A lone arginine sits in a loop beside the site studied here, where an exposed strand runs alongside a helix. The target was a ubiquitin-like domain-containing protein from Agaricomycetes fungi, and the binder was a 114-residue nanobody. Every structure and every effect on binding described here was computed, not measured.

Target sequence: MSQEPEDVKPKININIQTDDGTKITVLVRRDTKFSKVFQAAEKNSGKSQARTFKFTYEGKRIQKEETPAEVDMEDGDTIDAHLGQVGGGHPW

Starting nanobody: QVQLQESGGGLVQAGGSLRLSCAASGSVMPQKMFGWYRQAPGKQREFVAISKGEIRMWAGSVKGRFTISRDNAKNTVYLQMNSLEPEDTAVYYCNVEDMKWVYWGQGTQVTVSA

Structure prediction before any mutation:
Amino acid sequence: MSQEPEDVKPKININIQTDDGTKITVLVRRDTKFSKVFQAAEKNSGKSQARTFKFTYEGKRIQKEETPAEVDMEDGDTIDAHLGQVGGGHPW
Amino acid sequence: QVQLQESGGGLVQAGGSLRLSCAASGSVMPQKMFGWYRQAPGKQREFVAISKGEIRMWAGSVKGRFTISRDNAKNTVYLQMNSLEPEDTAVYYCNVEDMKWVYWGQGTQVTVSA
Repeated sequence: MSQEPEDVKPKININIQTDDGTKITVLVRRDTKFSKVFQAAEKNSGKSQARTFKFTYEGKRIQKEETPAEVDMEDGDTIDAHLGQVGGGHPW
Repeated sequence: QVQLQESGGGLVQAGGSLRLSCAASGSVMPQKMFGWYRQAPGKQREFVAISKGEIRMWAGSVKGRFTISRDNAKNTVYLQMNSLEPEDTAVYYCNVEDMKWVYWGQGTQVTVSA
């Protein structure tokens, strides 16, 4: 149970590396849901139309409801972002 | 409509610093996400930094050197650029996402000389 003010909780820098080698650094608290991080990362892909990615950490798919703490990420760790499609793909 | 006004650009020597400002004006100013982008001659516009709530993101090339901050009371976002390198030379644009619209500023030139 946290007894400290919110501003004292540590934040970590994580990297998101896309298929084209582009790297983005994200500053978040370790209890921030990945859904918030991924939504922002997808929106800043540099196109007028957002791209959708699949995100993995150490080769395993990250669930959007997980947090950096739950997957035991450390400061400086890297998430791989793989190009995918939303709405245009049929998973089946 | 929202209008964005960038300021703070100019000529600076390598290793120097600049602070860019992006002030939003207009009748509707519900700001959720501010971004900084840049475009060097002959290149596509690239992401530099965004601020969305408590989340901050940076392109890897500027991490540790650039800091994005915002003053919500003034509808202004800032980009503090330190340890500037000639490769940072570009026109810098801010944008803001307001409801379903994305608004862009006119850009401000940053030139870093060796």

Numbering is sequential along each chain, with no antibody scheme. In the starting model, the binder's Arg56, Trp58 and Gly60 formed backbone hydrogen bonds with the target strand at Leu27, Thr25 and Lys23. The binder's Glu54 paired with the loop arginine, Arg29, and its Glu97 with Lys43 on the target helix. Each mutant was made from the best design so far, called the baseline.

Applied to the baseline, methionine 57 to asparagine with alanine 59 to tyrosine was predicted to disfavor binding. Met57, in CDR2, had lain between strand and helix against the target's Ile24, Val26, Val37, Ala40 and Ala41, while Ala59 only grazed its Lys23. The mutant had no reliable pose. A polar amide seemed ill suited to that hydrophobic groove, though the tyrosine could also have contributed.

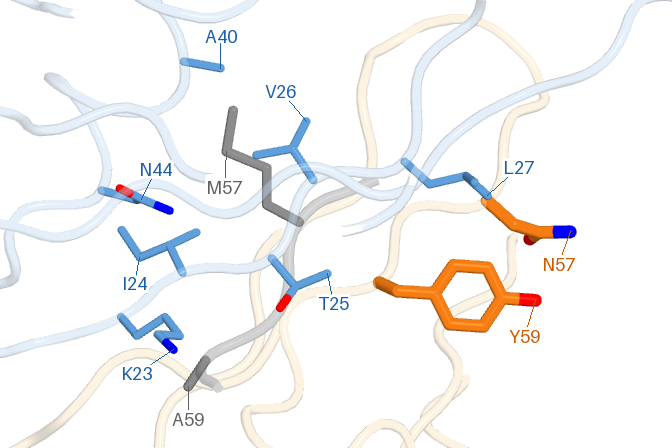
Methionine 57 to asparagine and alanine 59 to tyrosine, overlaid on the earlier pose near target Lys23, Ile24 and Val26, with old side chains gray, new ones orange and target residues blue. Each close-up shows one of several predicted models, with close polar atoms joined by dashes; the text goes by what most predictions agree on, which may be fewer bonds.

Comparing methionine 57 to glutamine with the baseline, the predicted advantage went to the baseline. Again the binder could not be placed with confidence. Glutamine nearly matches methionine in length, so the likely cost was burying an amide among groups that offer it no hydrogen bonds.

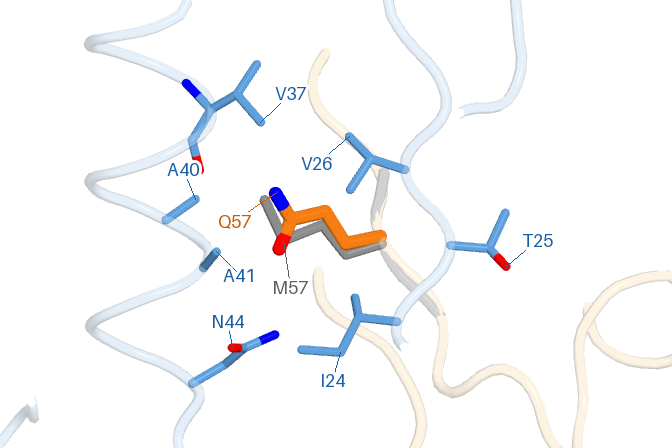
Methionine 57 to glutamine, overlaid on the earlier pose among target Ile24, Val26, Val37, Ala40 and Ala41.

Once isoleucine 50 was changed to threonine, the binder was expected to grip about as tightly as the baseline. Both side chains rested against the target's Asn44. This CDR2 contact apparently tolerated a smaller, more polar residue with the same branched shape. The isoleucine stayed.

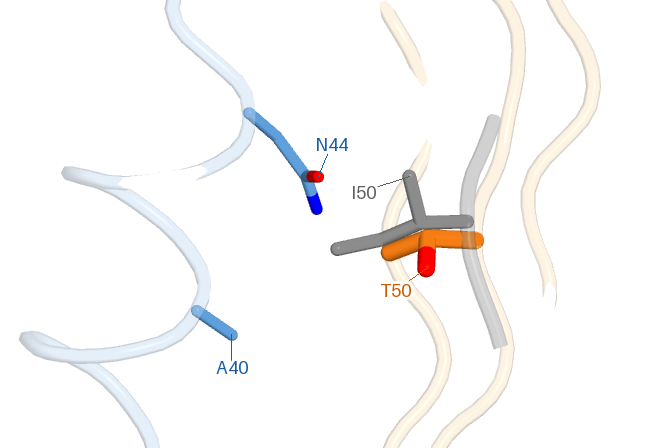
Isoleucine 50 to threonine, beside target Ala40 and Asn44.

Methionine 57 to valine was predicted to be binding-neutral and was not kept. Valine still met the target's Ile24 and Val26 but fell short of the helix residues Val37, Ala40 and Ala41. Elsewhere, the binder's Lys63 gained a hydrogen bond to the target's Asn15. Set against the amides, this suggested that a nonpolar side chain mattered more here than a full groove.

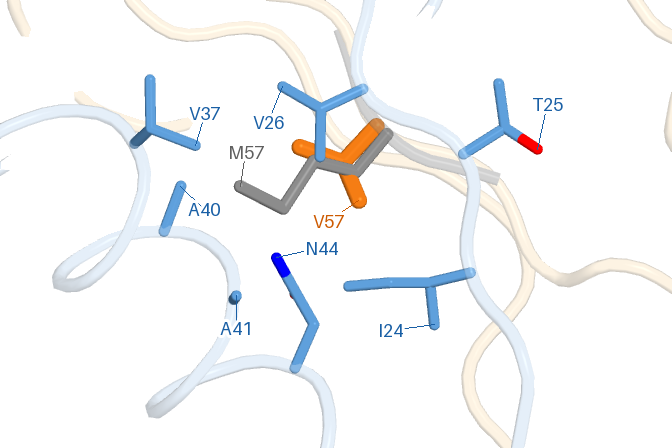
Methionine 57 to valine, with target Ile24, Val26, Val37, Ala40 and Ala41.

For arginine 56 to leucine against the baseline, the predicted advantage went to the mutant, which became the new baseline. Both residues bonded through the backbone to the target's Leu27 and lay against its side chain, and the binder's Glu97 lost some packing on Lys43. The contacts therefore did not explain the gain. Leucine may have been a better hydrophobic partner, or losing a positive charge near the target's Lys11 may have helped.

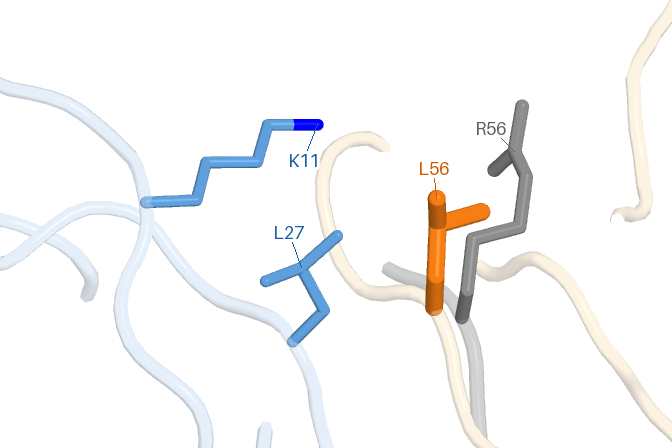
Arginine 56 to leucine, near target Lys11 and Leu27.

With lysine 52 to proline, glutamate 54 to isoleucine and leucine 56 to isoleucine, the modelled grip was far looser than the baseline's. Lys52 had hydrogen-bonded to the target's Gln39, Glu54 had paired with Arg29, and Leu56 had covered Leu27. No dependable pose remained. Removing the acid or constraining CDR2 with proline could have been responsible, but no mutation was isolated.

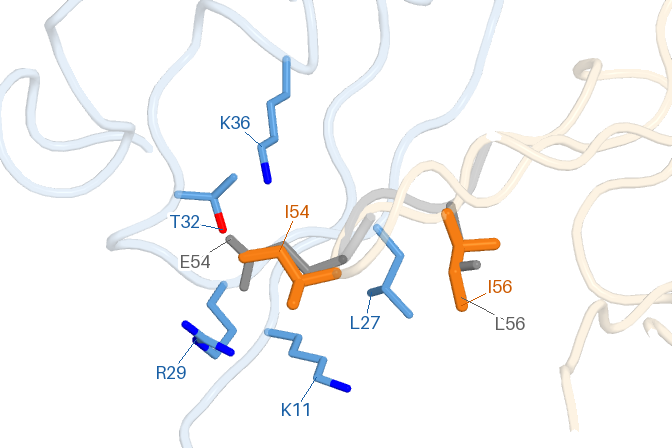
Glutamate 54 to isoleucine and leucine 56 to isoleucine, near target Lys11, Leu27 and Arg29.

Together, lysine 52 to isoleucine, glycine 53 to aspartate and tryptophan 58 to tyrosine were predicted to favor binding strongly, and all three were carried forward. Gly53 had made no steady contact, whereas Asp53 packed against the target's Lys36 and formed a salt bridge with it. Ile52 gave up the bond to Gln39 and only brushed Lys36 and Ala40. Tyr58 kept the backbone bond to Thr25 without tryptophan's packing on Thr25 and Leu27. The binder's Ile50 and Ile55 eased off target Asn44 and Val28, respectively. Trading a positive charge for a negative one beside a lysine-bearing helix was a plausible explanation, though the credit belonged to the set.

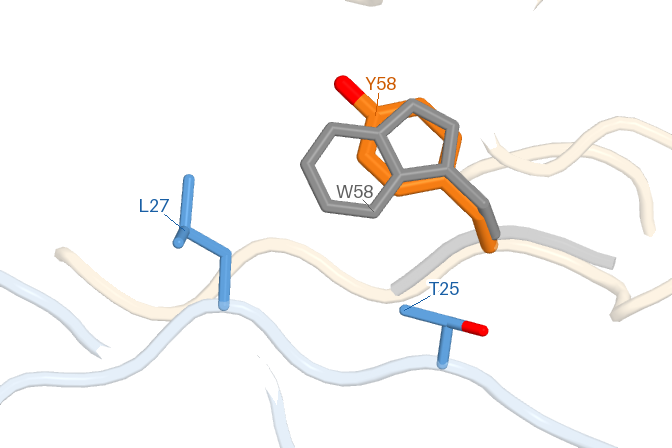
Tryptophan 58 to tyrosine, beside target Thr25 and Leu27.

Setting isoleucine 52 to glutamate, isoleucine 55 to serine and tyrosine 58 to tryptophan against the baseline gave a large predicted advantage to the baseline. The mutant's placement was too uncertain to read contacts from. Ile55 had packed against the target's Thr32 and Val37, a surface serine would cover poorly, but the changes at 52, near the helix, and 58, on the strand, confounded that reading.

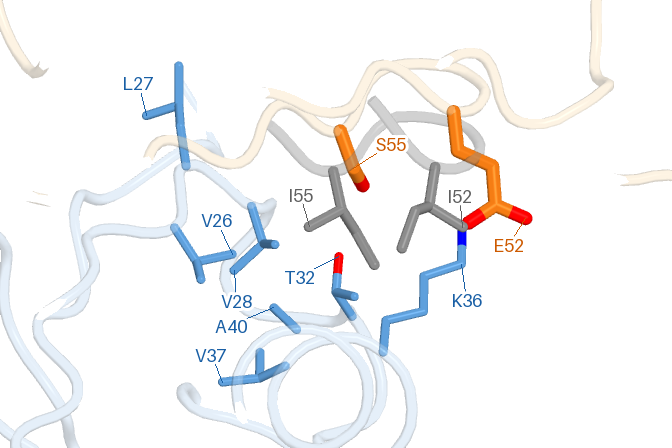
Isoleucine 55 to serine and isoleucine 52 to glutamate, near target Thr32, Lys36, Val37 and Ala40.

After isoleucine 52 to glutamate alone, the binder was expected to hold the target far more loosely. Where isoleucine had brushed Lys36 and Ala40, glutamate formed a salt bridge with the target's Lys43. Although the binder's Ile55 regained Val28, its Asp53 lost the bridge to Lys36, Phe47 left Asn44 and Met57 left Ala41. Adjacent acids may have repelled each other and shifted the loop, so that a new salt bridge cost more than it brought.

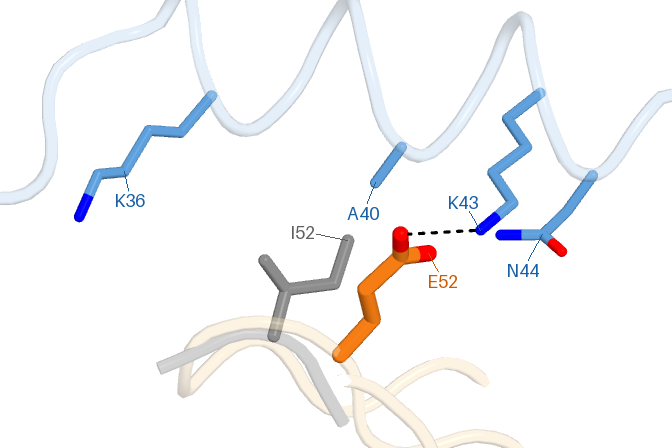
Isoleucine 52 to glutamate, with target Lys36, Ala40, Lys43 and Asn44.

Applied to the baseline, isoleucine 50 to leucine with leucine 56 to isoleucine was predicted to disfavor binding strongly. Leu50 packed on the target's Ala40, which Ile50 had only skimmed. Ile56 kept the backbone bond to Leu27 but lost the side-chain contact. The binder's Met33 and Ile55 gained packing, while its Glu54 lost both a backbone hydrogen bond to Lys11 and the bridge to Arg29. Merely moving side-chain branches seemed enough to unseat the loop tip.

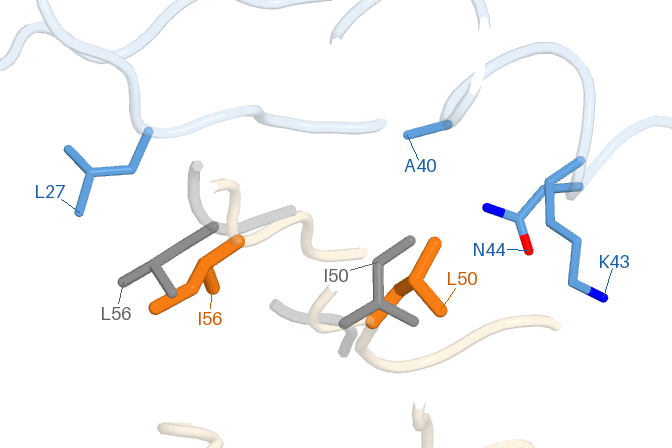
Leucine 56 to isoleucine and isoleucine 50 to leucine, with target Leu27, Ala40 and Asn44.

For leucine 56 to phenylalanine, tyrosine 58 to histidine and glutamate 97 to arginine, the predicted advantage lay heavily with the baseline. Phe56 and His58 preserved their predecessors' strand contacts, but Arg97, in CDR3, lost the salt bridge to the target's Lys43. Amid some gains in packing, the binder's Glu54 also let go of Lys11 and its Met57 of Ile24. Reversing a charge that faced a lysine was a likely cause, though not tested alone.

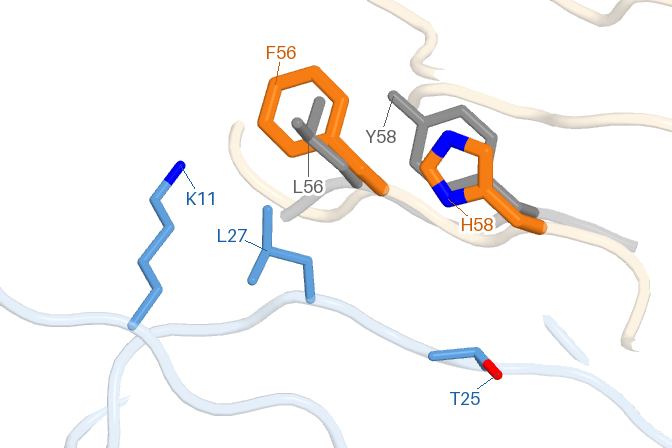
Leucine 56 to phenylalanine and tyrosine 58 to histidine, near target Lys11, Thr25 and Leu27.

Once aspartate 53 to histidine, glutamate 54 to aspartate and leucine 56 to isoleucine were made, the computed grip was much weaker than the baseline's. His53 lost hold of the target's Lys36. Asp54 kept the bond to Lys11 and added one to Thr32, but left Arg29 and came close to the like-charged target Glu6. Ile56 retained both contacts with Leu27. The two missing salt bridges offered the simplest account.

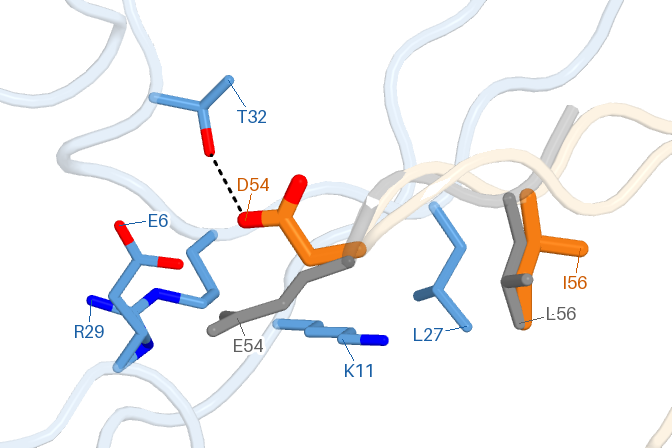
Glutamate 54 to aspartate and leucine 56 to isoleucine, with target Glu6, Lys11, Leu27, Arg29 and Thr32.

Aspartate 53 to asparagine, leucine 56 to lysine and methionine 57 to asparagine were jointly predicted to be very unfavorable for binding. No trustworthy pose emerged. The set removed the charge facing the target's Lys36, put a positive charge back over Leu27 and returned an amide to the groove. Any of these could have hurt.

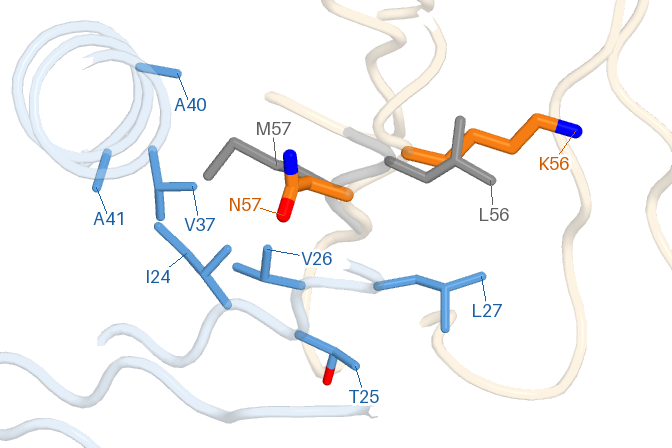
Methionine 57 to asparagine and leucine 56 to lysine, overlaid on the earlier pose near target Ile24, Val26, Leu27 and Ala40.

Between the baseline and isoleucine 52 to lysine with alanine 59 to isoleucine, the baseline had the predicted edge by a clear margin. Lys52 only skimmed the target's Gln39 and Ala40, and Ile59, like the alanine, hardly engaged the strand. The binder's Asp53 lost its bridge to Lys36, and framework Tyr37 its hydrogen bond to Asn44. As with glutamate, a charge at 52 coincided with loss of the neighboring salt bridge, although here the second mutation may have played a part.

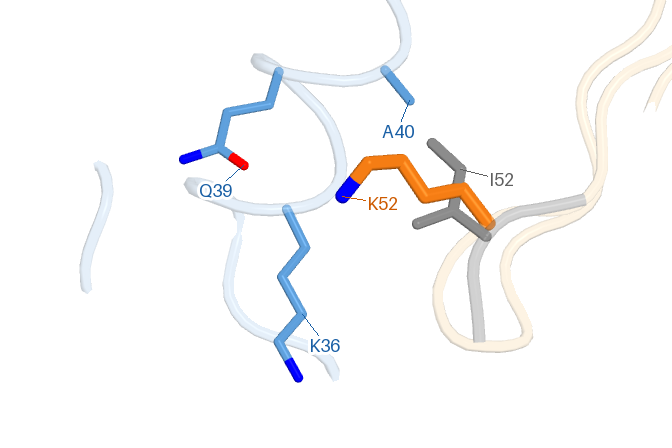
Isoleucine 52 to lysine, beside target Lys36, Gln39 and Ala40.

With isoleucine 50 changed to glutamine, the binder was expected to grip more loosely than the baseline. Glutamine replaced light contact with the target's Ala40 and Asn44 by a hydrogen bond to Asn44, and the binder's Ile55 gained packing on Val28. These contacts did not explain the decline. Since threonine had been tolerated earlier, length or flexibility seemed a likelier problem than polarity alone.

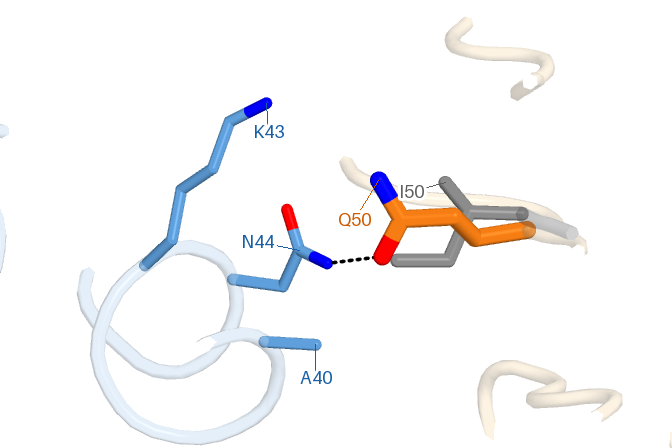
Isoleucine 50 to glutamine, with target Ala40, Lys43 and Asn44.

Applied together, isoleucine 52 to tyrosine, leucine 56 to glycine and methionine 57 to leucine were predicted to disfavor binding markedly. Tyr52 packed on the target's Lys36 and Gln39 and hydrogen-bonded to the latter, Leu57 matched methionine's groove contacts, and the binder's Met33 gained Ala40 and Lys43. Gly56 kept only the backbone bond to Leu27. Uncovering Leu27 and making the paired strand more flexible may have outweighed the additions.

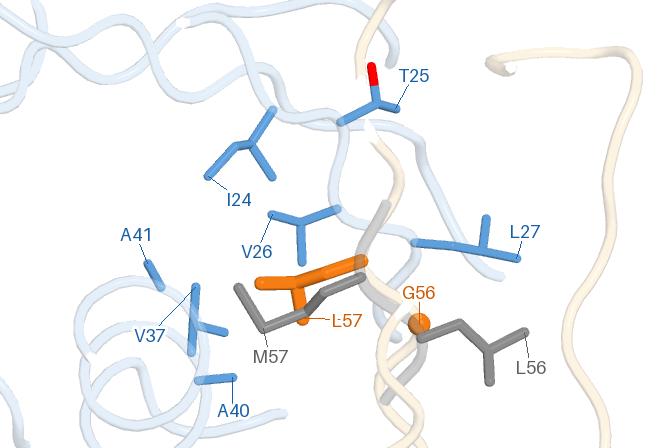
Methionine 57 to leucine and leucine 56 to glycine, with target Ile24, Val26, Leu27, Ala40 and Ala41.

For methionine 33 to glutamate with glutamate 54 to aspartate, the predicted advantage went to the mutant, and both mutations entered the baseline. Met33, in CDR1, had hardly reached the target's Lys43, whereas Glu33 joined Glu97 in forming salt bridges to it. Asp54 preserved the contacts with Lys11 and Arg29, so the shorter acid could reach the arginine in this setting. The added bridge was the visible change, but neither mutation was tried alone.

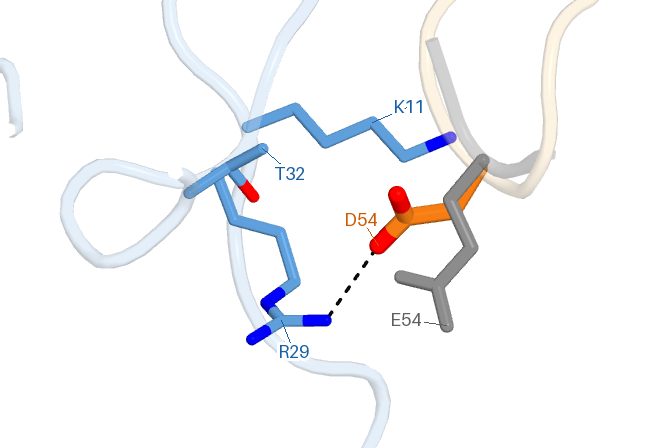
Glutamate 54 to aspartate, with target Lys11, Arg29 and Thr32.

After aspartate 54 to glutamate, isoleucine 55 to threonine and leucine 56 to tyrosine, the modelled grip was far looser than the baseline's. The pose became unreliable. Glutamate at 54 had served in earlier baselines, so suspicion fell on the other two, which replaced the aliphatic side chains covering the target's Thr32, Val37 and Leu27.

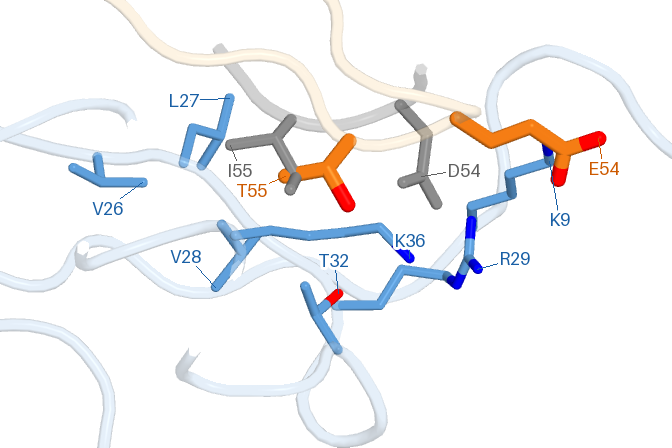
Isoleucine 55 to threonine and aspartate 54 to glutamate, near target Val28, Arg29, Thr32 and Lys36.

The best design overall differed from the start by Glu33, Ile52, Asp53, Asp54, Leu56 and Tyr58. It was predicted to bind far better, with a confidently modelled interface.

Final nanobody: QVQLQESGGGLVQAGGSLRLSCAASGSVMPQKEFGWYRQAPGKQREFVAISIDDILMYAGSVKGRFTISRDNAKNTVYLQMNSLEPEDTAVYYCNVEDMKWVYWGQGTQVTVSA

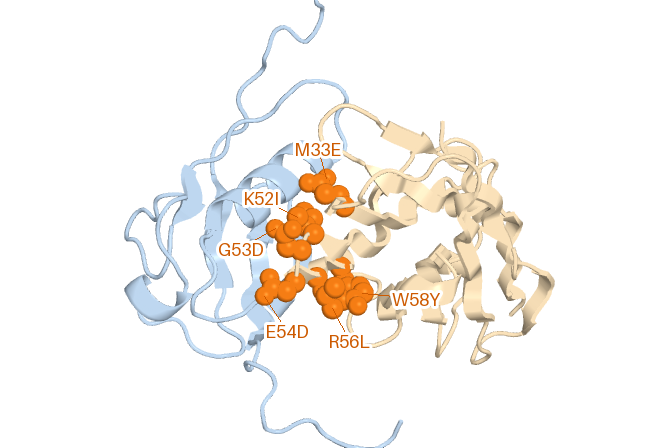
The final complex, with the target pale blue, the binder pale orange and the side chains that differ from the start as orange spheres.

The predictions favored a binder that paired its backbone with the target strand through positions 56, 58 and 60 and supported that pairing with nonpolar side chains. These were leucine at 56 over Leu27, isoleucine at 55 against Thr32 and Val37, and methionine at 57 in the groove, where valine was also tolerated. The binder's framework Tyr37 and Phe47 met Asn44, and its Lys63 rested on Thr25. Around this core, the favored designs placed acids opposite the target's basic residues: 53 at Lys36, 54 at Arg29, and 33 and 97 at Lys43.

The predictions argued against an amide at 57, glutamine at 50 and glutamate at 52 beside Asp53. Less directly, because the evidence came from combined mutations, they argued against lysine at 52, replacing Ile55 or Leu56, and giving up the acids. New contacts were favored only when the existing strand packing and salt bridges were largely preserved.